Interviewer: The target is an HPt domain-containing protein from Eubacteriales.

Target sequence: MNLEELAGTIQMDLQGTLARFGGSRALLVRFLKKFPQDTTFETLKEAVAAGDDATVERAAHTLKGVAANLGLEPVRAGSDALVTAVRTGRQAEIPALFETLRADYEAAGTAIAALAE

Starting minibinder: SQYESDMADLEWLMREFEKLKEAAKNLREAIENMKGSAETIKSELEKVRGQLRAIRMWLQLLIRNGLGAAKELLAKVIELIKIVEELIGIVSN

This is the structural model for those sequences.
Amino acid sequence: MNLEELAGTIQMDLQGTLARFGGSRALLVRFLKKFPQDTTFETLKEAVAAGDDATVERAAHTLKGVAANLGLEPVRAGSDALVTAVRTGRQAEIPALFETLRADYEAAGTAIAALAE
Amino acid sequence: SQYESDMADLEWLMREFEKLKEAAKNLREAIENMKGSAETIKSELEKVRGQLRAIRMWLQLLIRNGLGAAKELLAKVIELIKIVEELIGIVSN
């Protein structure tokens, strides 16, 4: 699987993301491969389980920024929904929003693991 | 281990930074010597800026995740971004 096939699989904005990366496929590929290994998602998962809303907001905000930078739109949107839920006092929605994000995050991780560039 | 993987990333980013620093130096010299087109130099500076911004984001994540060793490179990246932005301003006028 190459970058173009990956982008089709996980709804990644490849053209815009390459432009942000100064045209460097090497930098983008290496950063993508580190995305599933970053500890931010595990921090978020633990915070959701603990009901630690301050940590949920911080970890989701970090994940939103990284996903936006990499063009990983479903992960960006799911992370943003968690940030918004905390900021607007809708804590009851957090477990369901997290499960949607987890599914998208795991799909991205599975696809990135198949990246052959 | 996570630490070893993060240190390998830092070493790789250091090598990428050195390439970008050399590219920025060469582009600055081209401006100073009136060598090449302003449009081409601006385009290359924008590519360098984009790569530096991506490296900055990655270094910030490494630091957030506990790799304090990345702080020195982050400071250098921030400084070079400022220089590159100044050079873009020069060739844009």

Designer: The structures are computed rather than measured, as is every verdict on whether a change helps binding, hurts it or leaves it alone.

Interviewer: The first mutant combines A8P and I55L in the binder. What do the original residues touch?

Designer: Ala8, on helix 1, grazes target Arg30, and Ile55, on helix 2, rests on target Leu27. The mutant ranks lower than its parent, the starting design. Leu55 keeps its contact, but Pro8 has no lasting one, and binder Asp9 loses its salt bridge to Arg30. Proline may distort the helix, though the two changes cannot be separated.

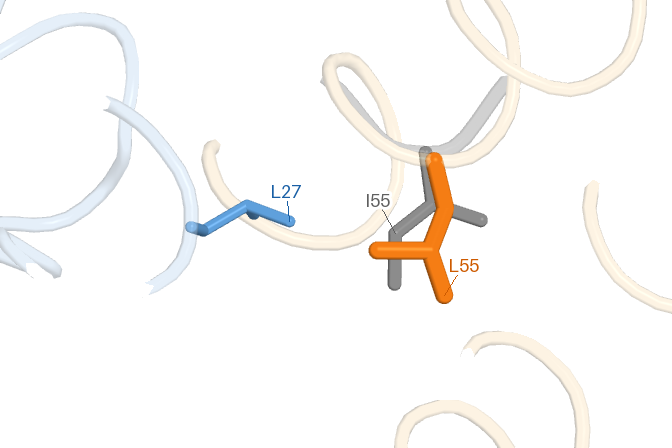
I55L beside target Leu27, with the old side chain gray, the new one orange and target residues blue. These views use one predicted model apiece and draw its polar contacts as dashes; only those that persist from model to model count as bonds in the text.

Interviewer: What about Q51E?

Designer: Binder Gln51 hydrogen-bonds to the backbone of target Gly22 and packs against that residue, Ser24 and Leu27. This mutant is a much poorer predicted binder. Glu51 loses the hydrogen bond and the Leu27 contact. Glutamine's amide can donate a hydrogen to a backbone carbonyl and a charged glutamate cannot, which probably explains the drop.

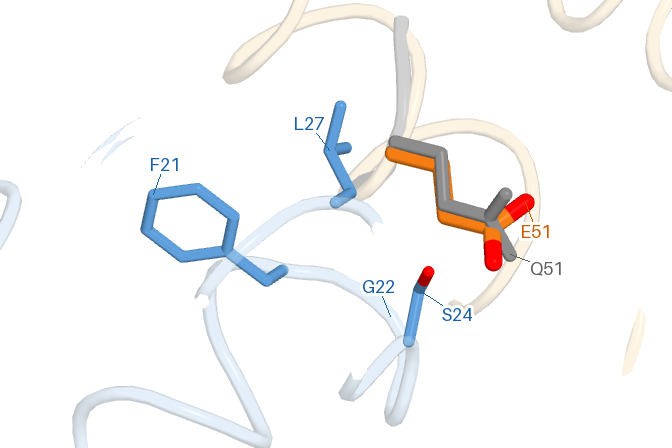
Q51E with target Phe21, Gly22, Ser24 and Leu27.

Interviewer: And A8Q together with R64Q?

Designer: Binder Ala8 only brushes target Arg30, while binder Arg64 lies against target Thr62 and hydrogen-bonds to it. The ranking is essentially unchanged, so the parent stays. Gln8 remains marginal and Gln64 keeps the hydrogen bond, suggesting that a positive charge is not essential at 64.

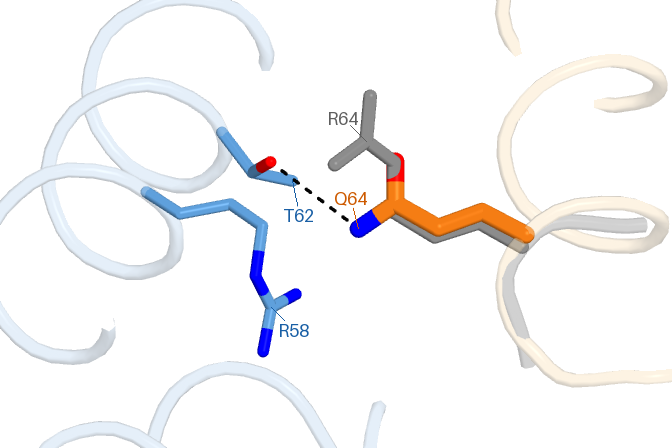
R64Q with target Arg58 and Thr62.

Interviewer: What does G89E do?

Designer: Binder Gly89 sits on helix 3, with no stable contact to the target. The mutant ranks level with the parent and is not kept. Glu89 makes no contact either, so the added charge is probably too distant to matter.

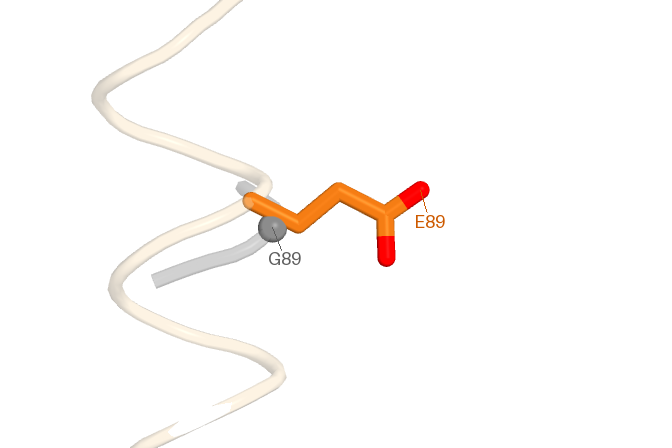
G89E, with no target residue near enough to draw.

Interviewer: Suppose D9E is paired with R64K.

Designer: Binder Asp9 forms salt bridges with target Arg30 and Lys34, and binder Arg64 has its hydrogen bond to target Thr62. The pair ranks worse. Glu9 bridges to Arg30 but not Lys34, and Lys64 touches Thr62 without bonding to it. Both changes preserve charge, so side-chain geometry may be what suffers, at either site.

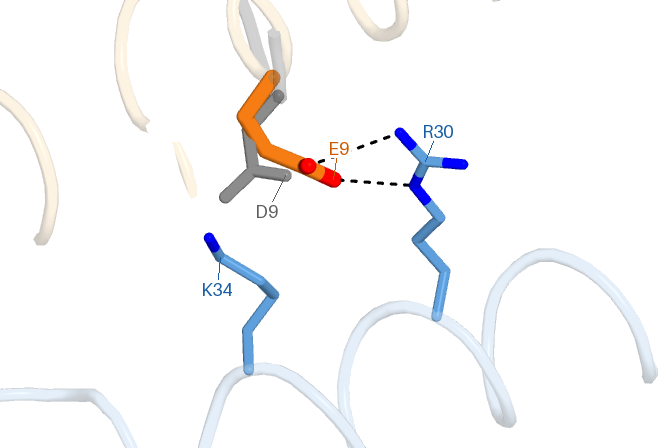
D9E with target Arg30 and Lys34.

Interviewer: How does A54F fare?

Designer: Ala54, on the binder's helix 2, packs against target Phe21 and Leu27. With phenylalanine there, the design ranks far lower. The ring also reaches target Phe31, but further along the helix Leu61 leaves target Val66 and Arg64 loses its bond to target Thr62. A rigid ring may prop the helix out of position.

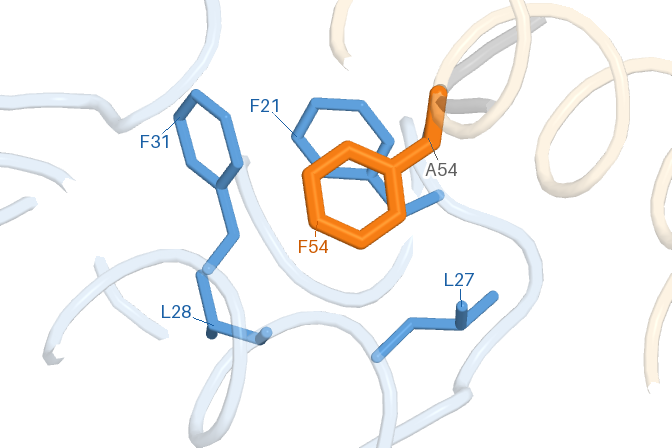
A54F with target Phe21, Leu27, Leu28 and Phe31.

Interviewer: What happens with D9Q and W12F?

Designer: Binder Asp9 pairs with the charges of target Arg30 and Lys34, and binder Trp12 covers target Leu27 and Arg30. The result is a much poorer predicted binder. Phe12 keeps the same partners, while Gln9 trades the salt bridges for a hydrogen bond to Arg30. Losing the charge is a plausible cause, but the smaller ring could contribute.

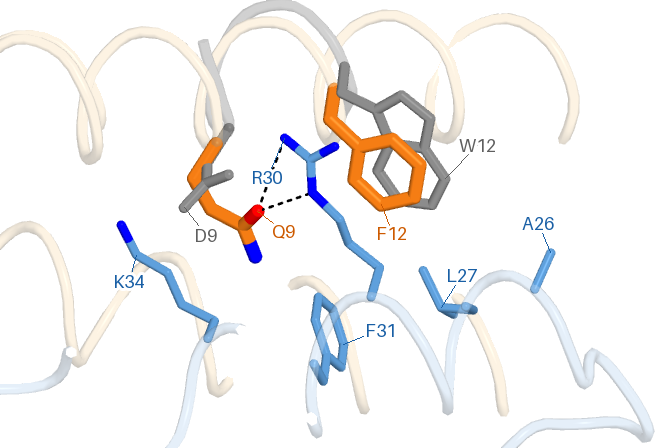
D9Q and W12F with target Ala26, Leu27, Arg30, Phe31 and Lys34.

Interviewer: What about L61E?

Designer: Binder Leu61 sits against target Phe31 and Val66. This one ranks below the parent. Glu61 finds no steady partner, and the nearby binder residues Arg64 and Asn65 each lose hydrogen bonding. A carboxylate probably suits this greasy patch poorly, especially with target Asp38 close by.

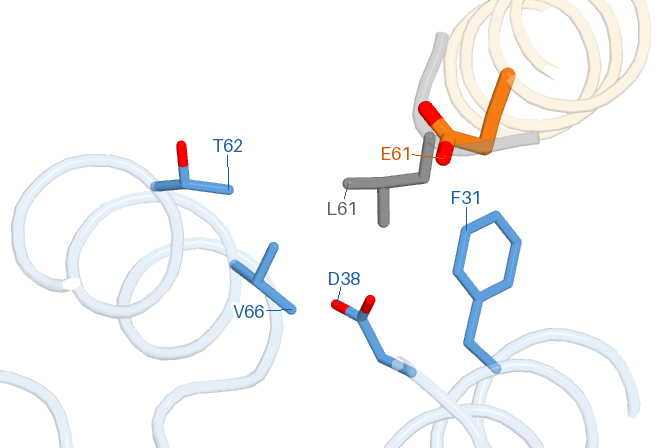
L61E with target Phe31, Asp38, Thr62 and Val66.

Interviewer: And N65H?

Designer: Binder Asn65 hydrogen-bonds to target Asp38 and Thr39. The mutant is a poorer predicted binder. His65 holds on to Asp38 but loses Thr39, so the ring seems unable to reproduce the bonding of the compact amide.

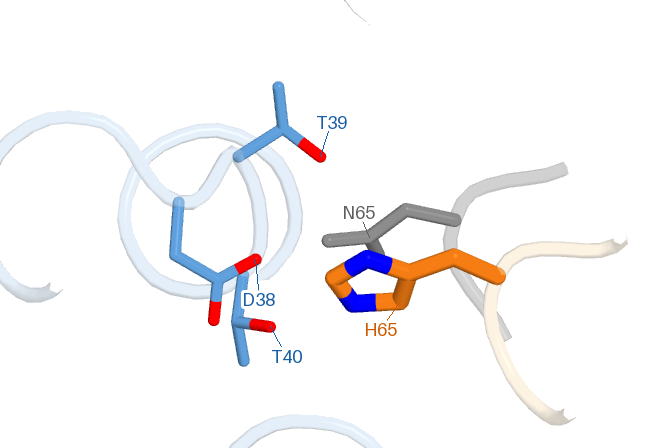
N65H with target Asp38, Thr39 and Thr40.

Interviewer: What comes of L13Q?

Designer: Leu13, on the binder's helix 1, makes only glancing contact with target Leu27. The mutant ranks far worse. Gln13 packs against target Phe31, while binder Asp9 loses its salt bridge to target Lys34 and contacts along helix 2 shift. The leucine may support the binder's own helix packing, which a polar residue would unsettle.

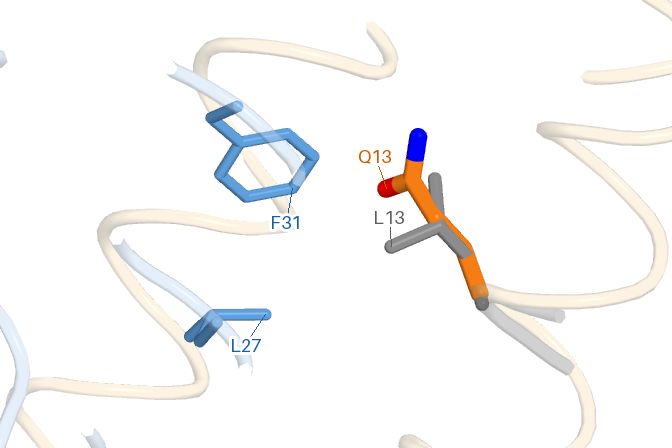
L13Q with target Leu27 and Phe31.

Interviewer: Take S5R with Q51A.

Designer: Binder Ser5 hydrogen-bonds to target Lys34, and binder Gln51 to the backbone of target Gly22. Together the changes rank much lower. Both bonds vanish: Arg5 just skims target Gln37, and Ala51 only brushes the region around Gly22. That fits the importance of Gln51 suggested by Q51E, although Arg5 may share the blame.

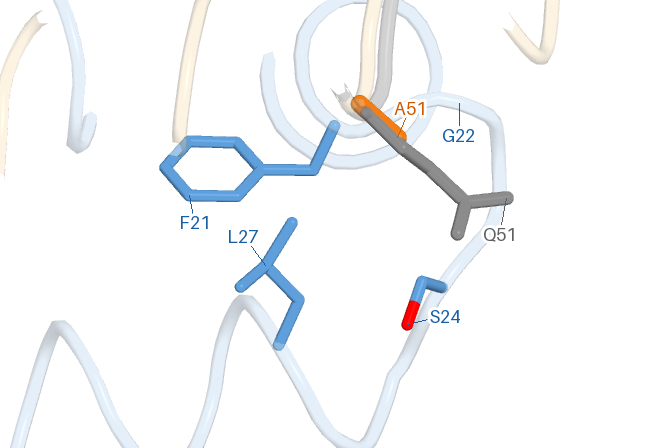
Q51A with target Phe21, Gly22, Ser24 and Leu27.

Interviewer: How about A54M with M57L?

Designer: Binder Ala54 touches target Phe21 and Leu27, and binder Met57 lies on target Phe31, Val66 and Asn69. This mutant is a better predicted binder and becomes the parent. Met54 spans Phe21 and Asn69, Leu57 packs on Phe31 and Asn69, and binder Asp6 gains a salt bridge to target Lys34. Flexible methionine may fill space that a phenylalanine ring fits badly, but neither change is tested alone.

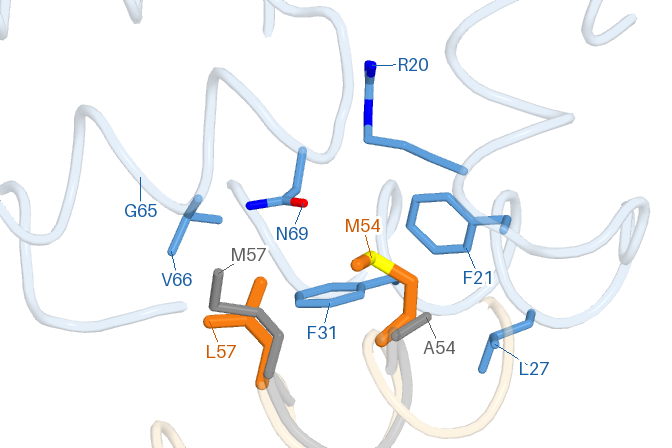
A54M and M57L with target residues including Phe21, Phe31, Val66 and Asn69.

Interviewer: On that parent, what does W58F do?

Designer: Binder Trp58 lies across target Leu27, Arg30, Phe31 and Lys34. The mutant ranks higher, so Phe58 is carried forward too. It gives up Leu27 and keeps the rest. Binder Leu61 and Leu62 now pack against Lys34, binder Arg64 gains a salt bridge to target Asp38, and binder Asn65 loses its earlier hydrogen bonds. The smaller ring may let this end of helix 2 settle more snugly.

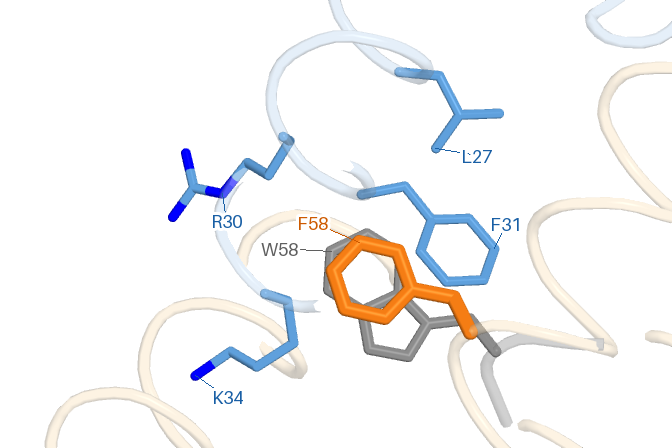
W58F with target Leu27, Arg30, Phe31 and Lys34.

Interviewer: And N65Y?

Designer: In the new parent, binder Asn65 hydrogen-bonds to the target backbone at Gln37 and Thr39. The tyrosine version ranks far worse. Its position on the target cannot be predicted reliably, so there are no contacts to interpret. As with histidine, a ring may be too bulky here.

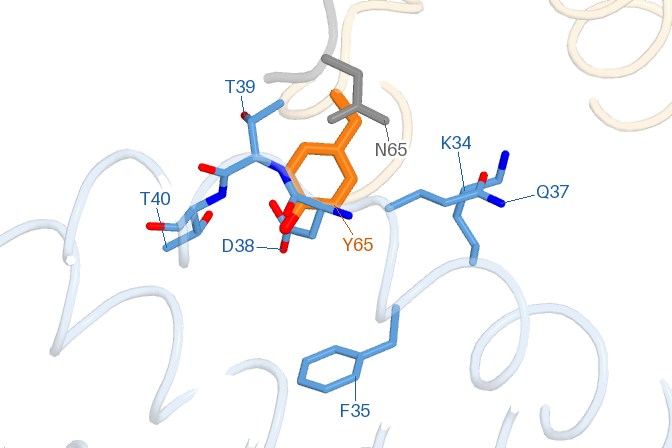
N65Y laid onto the parent's pose, with target Lys34, Phe35, Gln37, Asp38, Thr39 and Thr40.

Interviewer: What about I55T?

Designer: Binder Ile55 leans on target Leu27. The mutant ranks about the same, and the parent is retained. Thr55 hardly reaches Leu27, while binder Asn65 picks up a further hydrogen bond to target Thr39. The packing at 55 appears to contribute little.

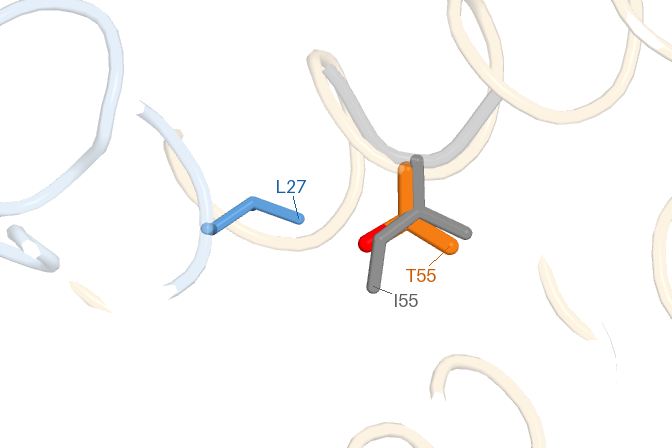
I55T with target Leu27.

Interviewer: Suppose Q2H and S5Q are made together.

Designer: Binder Gln2 grazes target Gln37, and binder Ser5 hydrogen-bonds to target Lys34. The ranking holds steady, and neither change is adopted. His2 stays peripheral, and Gln5 bonds to Gln37 instead. This end of helix 1 seems able to swap one polar partner for another.

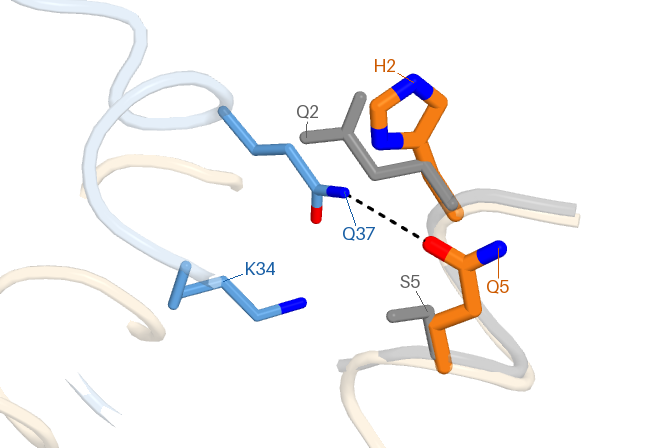
Q2H and S5Q with target Lys34 and Gln37.

Interviewer: What is the effect of L57A?

Designer: In the current parent, binder Leu57 contacts target Phe31, Val66 and Asn69. The mutant is a comparable predicted binder, so leucine stays. Ala57 keeps only Phe31, and the contacts do not explain why that costs so little. It hints that Met54 matters more in the earlier pair, without proving it.

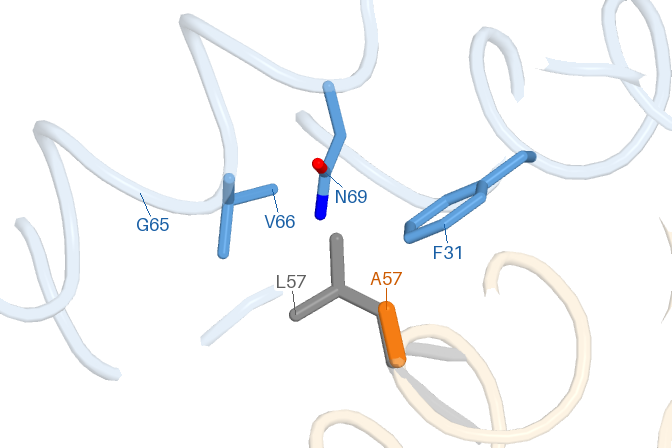
L57A with target Phe31, Gly65, Val66 and Asn69.

Interviewer: How does F58Y do alongside N65K?

Designer: Binder Phe58 packs against target Arg30, Phe31 and Lys34, and binder Asn65 bonds to the target backbone. The mutant ranks far lower. Tyr58 keeps the same neighbours, but Lys65 has no lasting contact. The other replacements of Asn65 make lysine the likelier cause, though the added hydroxyl may also cost something.

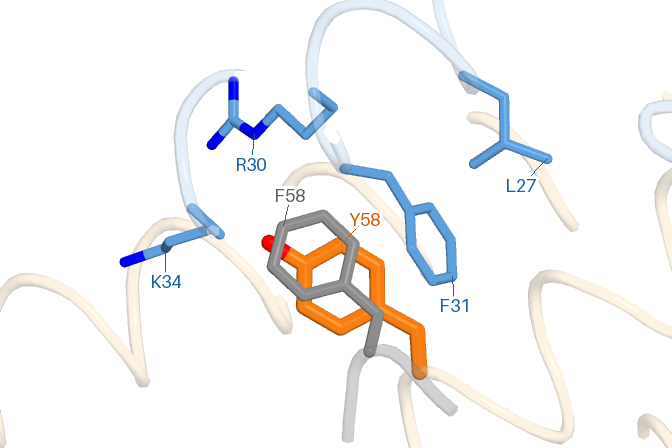
F58Y with target Leu27, Arg30, Phe31 and Lys34.

Interviewer: And A8I with D9E?

Designer: Binder Ala8 skims target Arg30, while binder Asp9 bridges to that residue and target Lys34. This is a much poorer predicted binder. Ile8 makes no stable contact, yet Glu9 keeps both salt bridges and reaches target Phe31. Elsewhere, binder Ser5 and Leu62 lose Lys34, and binder Asn65 loses the backbone of target Gln37. Either larger side chain might be shifting the binder.

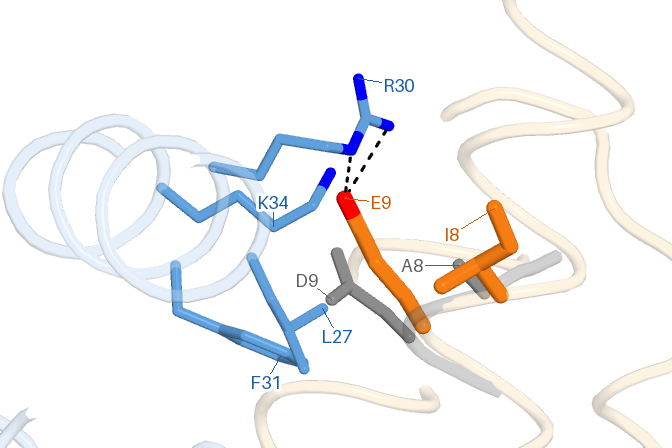
A8I and D9E with target Leu27, Arg30, Phe31 and Lys34, the parent laid onto the new pose.

Interviewer: Which design comes out best overall?

Designer: The one carrying A54M, M57L and W58F. It ranks far higher than the start, and its interface is predicted with confidence.

Final sequence: SQYESDMADLEWLMREFEKLKEAAKNLREAIENMKGSAETIKSELEKVRGQLRMIRLFLQLLIRNGLGAAKELLAKVIELIKIVEELIGIVSN

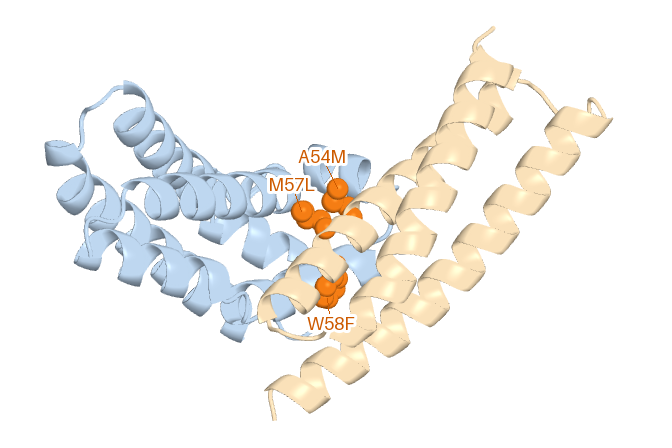
The final complex, with the target pale blue, the binder pale orange and the side chains that differ from the start as orange spheres.

Interviewer: So what does this target want from a binder?

Designer: The predictions favor a hydrophobic stripe on helix 2, facing target Phe21, Leu27, Phe31 and the stem of Lys34, with polar anchors at both ends. Within the binder's stripe, they prefer phenylalanine to tryptophan at 58 and leucine to glutamate at 61. Flexible methionine at 54 does well when paired with Leu57, whereas phenylalanine at 54 does badly. The anchors are compact amides, binder Gln51 and Asn65, which bond to the target backbone at Gly22 and at Gln37 and Thr39. Every mutant that replaces either ranks lower.

On binder helix 1, the predictions favor Asp9 facing target Arg30 and Lys34, with Trp12 beside it, though both are only changed in pairs. Leu13 is worth keeping despite its slight contact. Binder positions 2, 5, 55, 57, 64 and 89 each tolerate at least one substitution. The things to avoid are acids at 51 or 61, rings at 54 or 65, a polar residue at 13, and probably proline at 8.